# Changes to a nanobody designed against a MerR family regulator

The target was a MerR family transcriptional regulator from Actinomycetes.

Target sequence: MSFYSPGETAEKSGFSIDTLRYYEKIGLLSDIARNAAGRRVFTDDDLAWLHMLRCLRETGMPIAEMLRFSELLRGGEETFKERVELLEAHDRRVEEQIAVLKTQQEHIQWKIGYYRKLT

Starting nanobody, numbered sequentially along the chain: QLQLVESGGGLVQAGGSMRLSCAASRNIDSLVVGWHRQAPGKQRELVAKIYGDSALYADSVKGRFTISRDNTKNTVYLQMNSLKVEDTAVYYCAARKVYVWQYYWGQGTQVTVSS

Predicted starting complex, target first:
């Protein structure tokens, strides 16, 4: 298990230090502790969680749903079905976004073809 | 599965000390094992956790509490010194797998610090 400073964690996770503090404040990022030397440290496990949070945020999951997901992760096996349902609902929303983007891309491609013929 | 049994809780006067134990039903070497606490009307919060030989602490208990483990007994300890009334809570032992975030919880042991 490797340990990282807040600055190293920001660099590796792609979140600003201010975002990390905000996530701690609202409960998205919990259980951040200090080592024997009294320094706040993040673990490889914390980085894995931050990468998951970035995936969810960048695909448009609202903060309230990310908080619900983090709450489910702290439960035992009894929450596994709810975890799947939450992620499946989000996956359907991502599929809808992809379909919209593909349609818009086709329109752009038609315009490119149109103008190329005039040149 | 994994069973965790806490012991060592009870009543103690402020400034006193107490040691909690968490006995696991099987080997816990590959798990993050720790202590969480929940005071009345508050959310459960991390107190300390240990993975391998590395111990980490919540800011509120740093310098007063020590987490340790005995590999031969599959047991994790929380030594609590300089206890304050604010430390009154139910203390839960927890273990989890890294990267999968699957938690196993004990039933809790009450710690009451009187002034």
């Amino acid at each position: 298990m490797s340990f990282y400073s807040p600055g190293e964690t920001a660099e590796k996770s792609g979140f600003s230090i201010d975002t990390l503090r905000y996530y701690e404040k609202i409960g998205l990022l919990s259980d951040i502790a200090r080592n024997a030397a009294g320094r706040r440290v993040f673990t490889d496990d914390d980085l894995a969680w931050l990468h998951m949070l970035r995936c969810l945020r960048e695909t448009g999951m609202p903060i309230a749903e990310m908080l619900r997901f983090s709450e489910l992760l702290r439960g035992g096996e009894e929450t596994f079905k709810e975890r799947v349902e939450l992620l499946e609902a989000h996956d359907r929303r991502v599929e809808e976004q992809i379909a919209v983007l593909k349609t818009q891309q086709e329109h752009i491609q038609w315009k490119i073809g149109y103008y190329r013929k005039l040149t | 599965q994994l069973q965790l049994v806490e012991s060592g809780g009870g009543l103690v006067q402020a400034g006193g000390s107490m040691r909690l134990s968490c006995a696991a039903s099987r080997n816990i070497d590959s798990l993050v094992v720790g202590w969480h606490r929940q005071a009345p009307g508050k959310q459960r919060e991390l107190v300390a956790k240990i993975y391998g030989d590395s111990a980490l602490y919540a800011d509120s208990v740093k310098g007063r509490f020590t987490i340790s483990r005995d590999n031969t007994k599959n047991t994790v300890y929380l030594q609590m010194n300089s206890l304050k009334v604010e430390d009154t809570a139910v203390y839960y032992c927890a273990a989890r797998k890294v990267y999968v975030w699957q938690y196993y919880w004990g039933q809790g042991t009450q710690v009451t610090v009187s002034s």

All structures and binding outcomes here are computed predictions, with no measured affinities behind them.

## Gln102Asp

The Gln102Asp variant roughly kept the predicted affinity of the starting design. Binder residue 102, in CDR3, traded packing against target Phe80 for a salt bridge with target Arg83. Meanwhile binder Trp101 lost its contacts with target Leu73 and Arg83, possibly offsetting the bridge. The change was not kept.

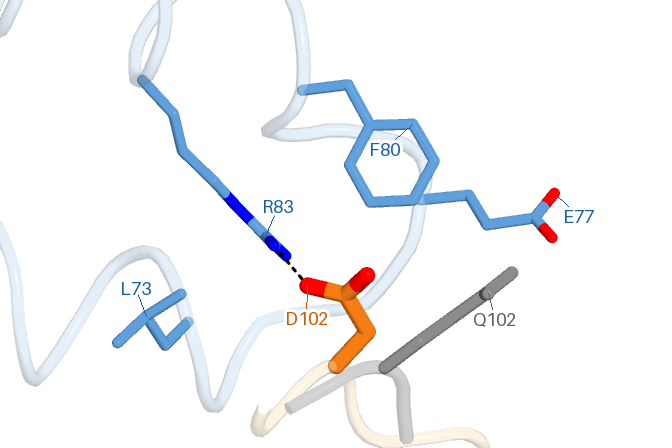
Gln102Asp beside target Phe80 and Arg83, with the old side chain gray, the new one orange and target residues blue. In every panel, a dashed line is a polar contact in that particular model; the text follows the consensus of the predictions, so the two can differ.

## Val32Ile

Val32Ile was a gain for predicted binding and became the best design so far. In CDR1, valine had made no stable contact, whereas isoleucine reached target Met1 and Asp45, its extra carbon probably filling a gap. Binder Tyr103 also gained hydrogen bonds to target Asp31 and Arg74, although contacts with target Leu73 and Arg83 were lost.

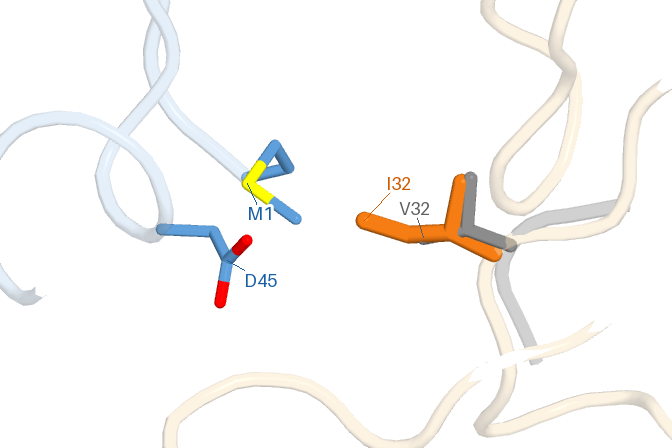
Val32Ile beside target Met1 and Asp45.

## Ser54Asp/Gln102Asp

In the model, Ser54Asp/Gln102Asp appeared to improve binding, and both changes were carried forward. Binder residue 54, in CDR2, lay against target Phe3 before and after. Binder Asp102 replaced glancing contacts at target Glu77 and Phe80 with a salt bridge to target Arg83. Gln102Asp alone had been neutral in the starting design, so neither change could be given sole credit.

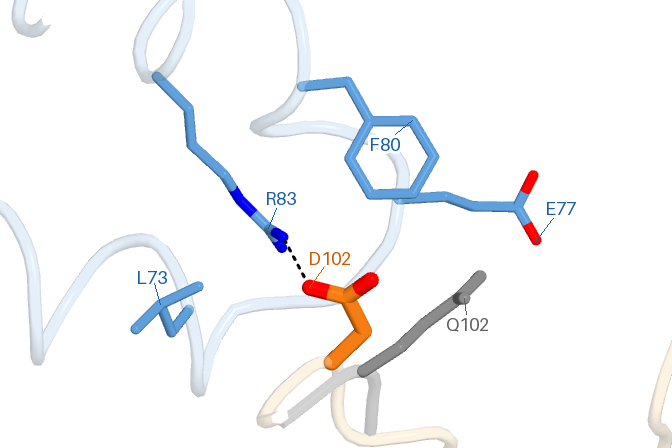
Gln102Asp with target Glu77, Phe80 and Arg83.

## Tyr99Trp/Tyr104Thr

Predicted affinity for the Tyr99Trp/Tyr104Thr variant fell sharply, and the pair was dropped. In CDR3, Trp99 held on to target Asp44 and Asp45 but lost Ala48, while binder Thr104 gave up a faint contact with target Glu77. Either a poor fit of the bulkier indole or the missing ring at 104 could have been responsible.

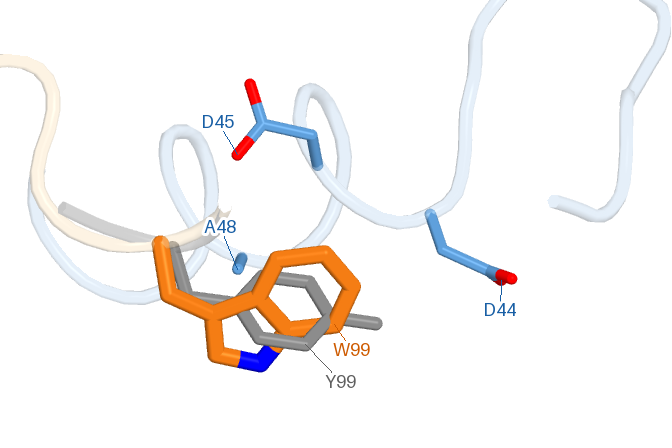
Tyr99Trp with target Asp44, Asp45 and Ala48.

## Lys49Ala

The prediction for Lys49Ala was, in short, far worse, and lysine was retained. This CDR2 side chain had donated a hydrogen bond to the backbone of target Asp31, which a methyl group cannot do. The variant could not be placed reliably on the target, so its new contacts were unknown.

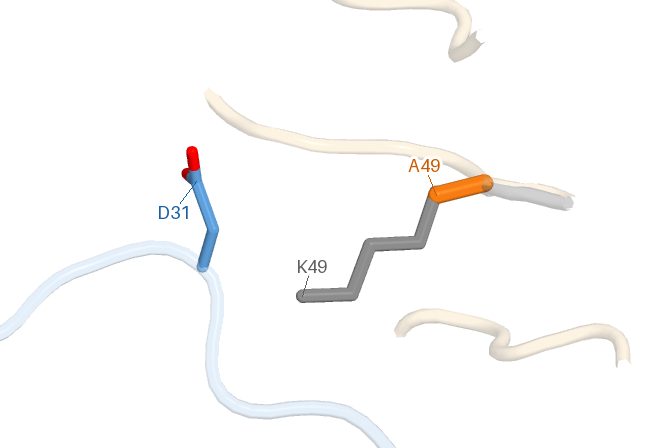
Lys49Ala, overlaid on the earlier design's pose, near target Asp31.

## Asp102Tyr

The Asp102Tyr variant lost much of its predicted affinity and was set aside. Tyrosine lay against target Gly76, Glu77 and Phe80 and hydrogen-bonded to Glu77, but the salt bridge to target Arg83 was gone. The added contacts apparently did not make up for replacing a compact, charge-paired side chain with a bulky one.

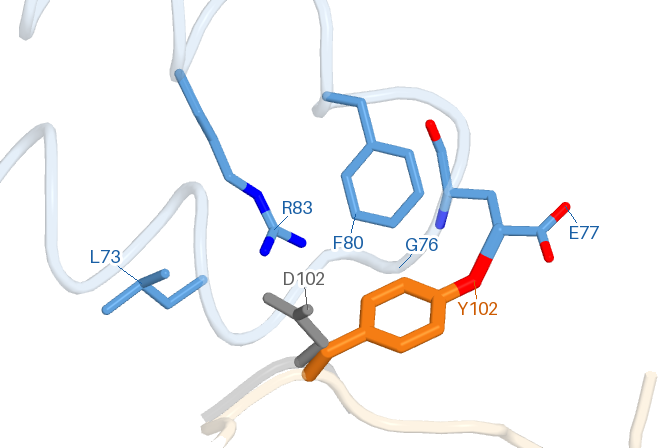
Asp102Tyr with target Gly76, Glu77, Phe80 and Arg83.

## Ile32Val

Ile32Val was a loss for predicted binding, so isoleucine stayed. The shorter valine no longer held contact with target Met1 or Asp45. This mirrored the earlier trial at this position and supported the inference that reach mattered there.

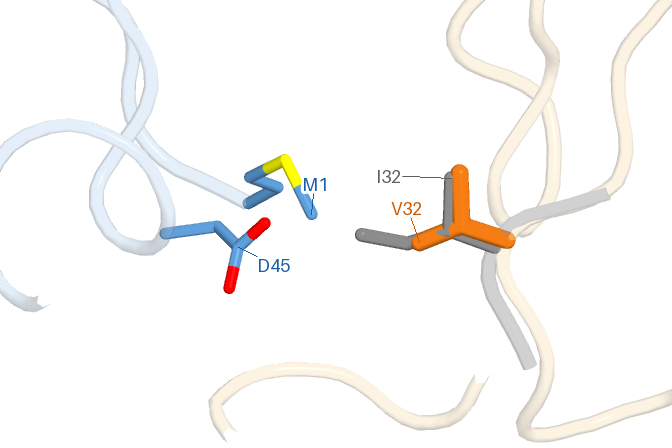
Ile32Val beside target Met1 and Asp45.

## Leu56Tyr

As modelled, Leu56Tyr left the nanobody much worse at binding and was rejected. In CDR2, leucine had nestled among target Phe3, Arg34, Asn35 and Val41, whereas tyrosine touched only Phe3 and Ala33. The backbone hydrogen bond between binder Tyr57 and target Arg34 also disappeared, suggesting that the ring pushed the two main chains apart.

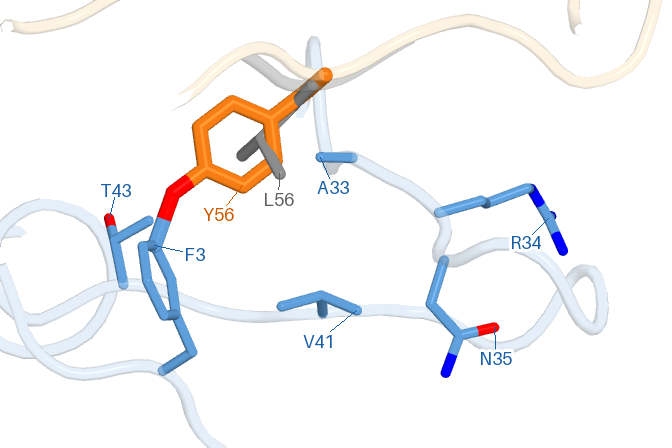
Leu56Tyr with target Phe3, Ala33, Arg34, Asn35 and Val41.

## Val98His/Asp102Tyr

Computed affinity for Val98His/Asp102Tyr dropped steeply, and neither change was kept. Binder His98 exchanged packing on target Met1 for a hydrogen bond to target Asp44, and binder Tyr102 again forfeited the bridge to target Arg83. Despite some gains elsewhere, binder Lys49 and Tyr103 both lost their hydrogen bonds to target Asp31. Asp102Tyr had been very costly alone, so the histidine's effect remained unclear.

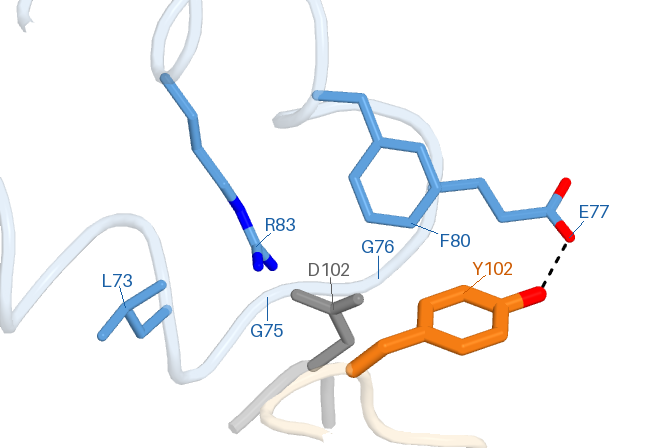
Asp102Tyr near target Gly76, Glu77, Phe80 and Arg83.

## Tyr57Glu/Asp102Pro

Put briefly, Tyr57Glu/Asp102Pro was predicted to be far worse, and it was discarded. Binder Tyr57 had paired with the backbone of target Arg34, and binder Asp102 with the charge of target Arg83. No dependable complex emerged for the variant. Proline removed that acid and may have distorted CDR3, but the two changes could not be separated.

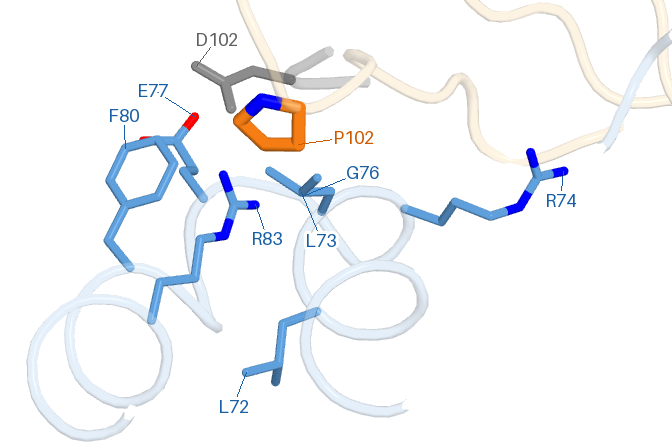
Asp102Pro, overlaid on the earlier design's pose, near target Glu77, Phe80 and Arg83.

## Asp54Lys

The Asp54Lys variant retained about the same predicted affinity and was not adopted. Lysine still rested on target Phe3 and added a hydrogen bond to the backbone of target Met1. Tolerance of a full charge reversal suggested that binder position 54 did not depend on a negative charge.

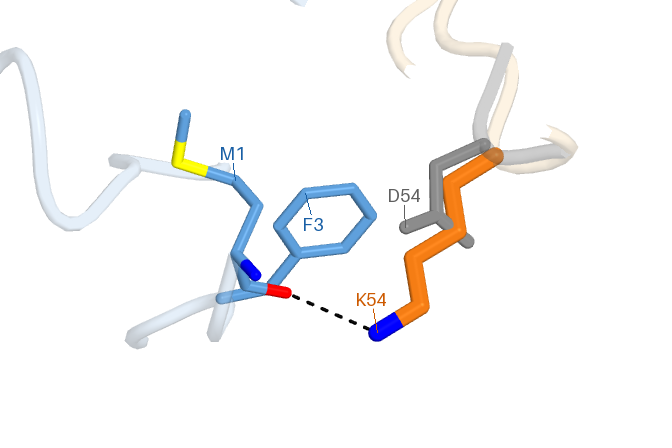
Asp54Lys beside target Met1 and Phe3.

## Tyr103Phe

Tyr103Phe made little difference to predicted binding, and tyrosine stayed. Phenylalanine lost the hydrogen bonds to target Asp31 and Arg74, but still lay against Arg74 and formed a backbone hydrogen bond with target Leu73. The ring therefore seemed sufficient without its hydroxyl.

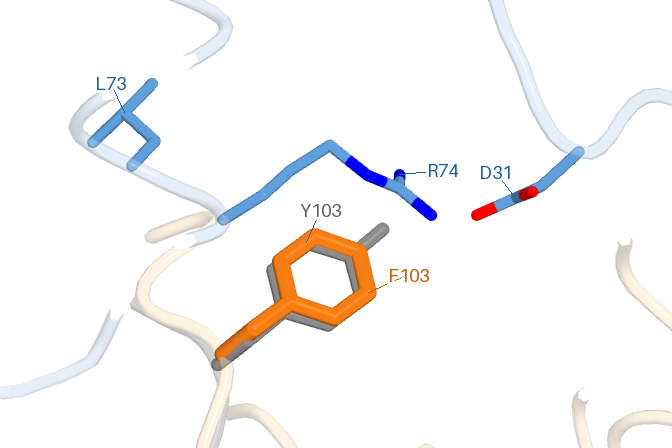
Tyr103Phe with target Asp31, Leu73 and Arg74.

## Asp54Asn/Asp102Glu

In the model, Asp54Asn/Asp102Glu appeared to weaken binding, and the pair was not kept. Binder Asn54 preserved the contact with target Phe3. Binder Glu102 missed target Arg83, lying instead on target Phe80 and near the like charge of Glu77. Repulsion of the longer acid was a plausible cause, although that change was not tested alone.

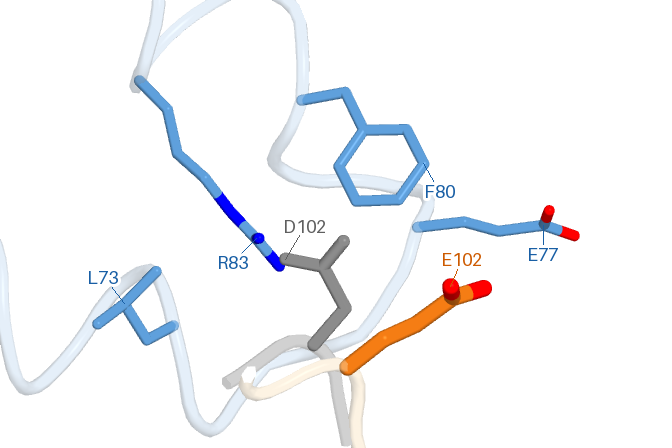
Asp102Glu with target Glu77, Phe80 and Arg83.

## Val98Lys

Predicted affinity for Val98Lys went down greatly, and valine was retained. In CDR3 it had sat against target Met1 and Asp45. A positive charge might seem suited to this acidic patch, but the long side chain may not have fitted. The variant's placement was too uncertain for contacts to explain the result.

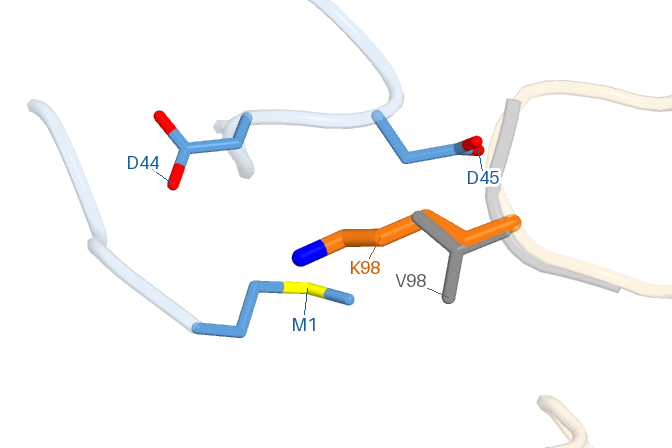
Val98Lys, overlaid on the earlier design's pose, near target Met1, Asp44 and Asp45.

## Leu56His

The computed verdict on Leu56His was much worse, so leucine stayed. Like tyrosine, histidine touched target Phe3 and Ala33 and lost Arg34, Asn35 and Val41. Binder Tyr57 again lost its backbone bond to target Arg34, implying that this site suited a branched aliphatic side chain better than a flat ring.

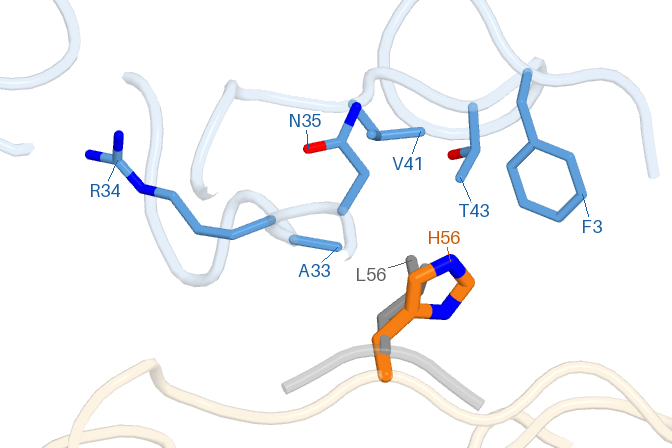
Leu56His with target Phe3, Ala33, Arg34, Asn35 and Val41.

## Tyr51Val

The Tyr51Val variant gained predicted affinity and became the best design so far. In CDR2, tyrosine had contacted only target Met1, whereas valine met Met1, Phe3 and Thr43. The smaller side chain probably sat more snugly against this largely nonpolar patch.

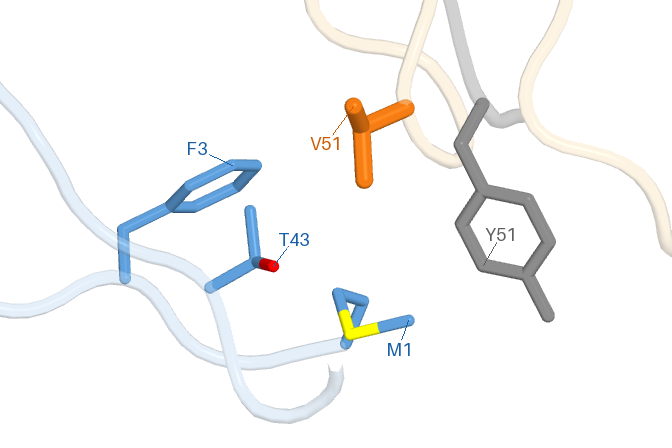
Tyr51Val with target Met1, Phe3 and Thr43.

## Leu31Tyr

Leu31Tyr was a gain for modelled binding and was carried forward. Neither side chain at this CDR1 position made lasting contact with the target, and elsewhere binder Val98 merely lost its packing against target Asp45. The contacts did not explain the improvement.

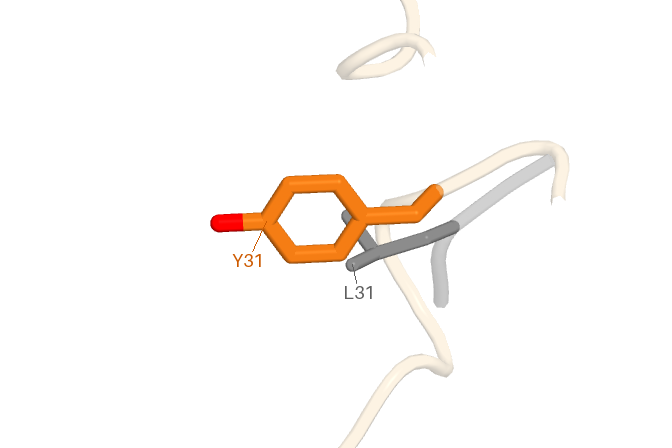
Leu31Tyr, with no target residue near enough to be drawn.

## Tyr57Ile

As modelled, Tyr57Ile left binding about where it was, and tyrosine was kept. Both residues formed the same backbone hydrogen bond with target Arg34. Because that bond joined main-chain atoms, it presumably survived the exchange of one hydrophobic side chain for another at little cost.

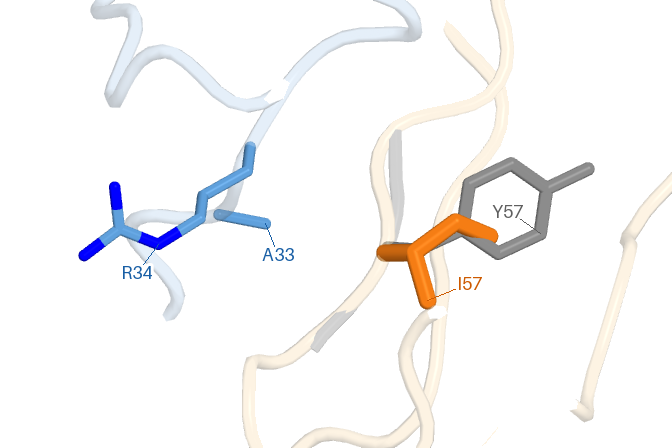
Tyr57Ile beside target Ala33 and Arg34.

## Val51Tyr/Leu56Gln

Predicted affinity for Val51Tyr/Leu56Gln fell far below that of the best design so far, and both changes were dropped. Binder Tyr51 lost target Phe3 and Thr43. Binder Gln56 touched target Ala33 and hydrogen-bonded to the backbone of target Arg34, but leucine's packing and the backbone bond from binder Tyr57 were gone. Earlier single changes at these positions suggested that both contributed.

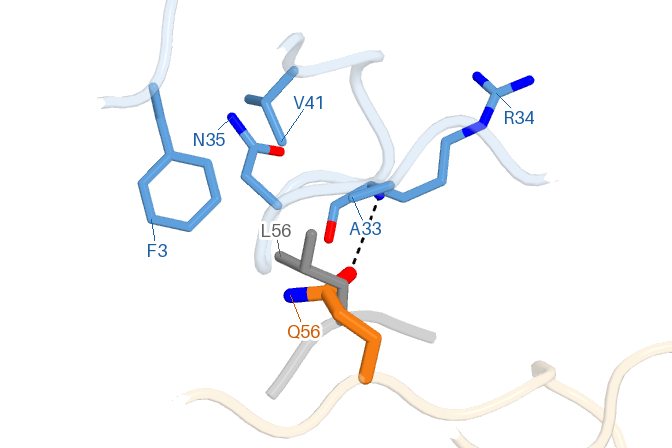
Leu56Gln with target Phe3, Ala33, Arg34, Asn35 and Val41.

## Leu31Tyr/Val32Ile/Tyr51Val/Ser54Asp/Gln102Asp

The best design overall combined these five changes and was predicted to bind far better than the starting nanobody, with a confidently modelled interface.

Final sequence: QLQLVESGGGLVQAGGSMRLSCAASRNIDSYIVGWHRQAPGKQRELVAKIVGDDALYADSVKGRFTISRDNTKNTVYLQMNSLKVEDTAVYYCAARKVYVWDYYWGQGTQVTVSS

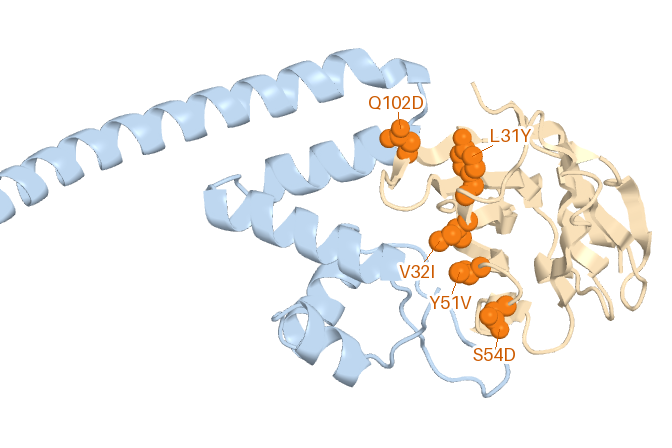
The final complex, with the target pale blue, the binder pale orange and side chains that differ from the start as orange spheres.

## What the predictions favored

Around target Met1, Phe3, Val41 and Thr43, the predictions favored branched aliphatic side chains: binder Ile32, Val51, Leu56 and Val98. Fit seemed to count for more than size, since position 32 benefited from a larger residue and position 51 from a smaller one. Tyrosine was preferred over leucine at binder position 31, for no evident reason.

Polar contacts surrounded this packing. Binder Lys49 and Tyr57 bonded to the backbones of target Asp31 and Arg34, and binder Asp59, Arg96 and Asp102 formed salt bridges with target Arg34, Asp45 and Arg83, respectively. Binder Tyr99, Trp101 and Tyr103 laid aromatic rings on the target's helices. Of these, Asp59, Arg96 and Trp101 were never varied.

The binder tolerated lysine at 54, isoleucine at 57 and phenylalanine at 103. The predictions argued against rings at 56, alanine at 49, lysine at 98 and tyrosine at 102. From paired changes only, they also cautioned against Tyr99Trp/Tyr104Thr, glutamine at 56, and glutamate or proline at 102.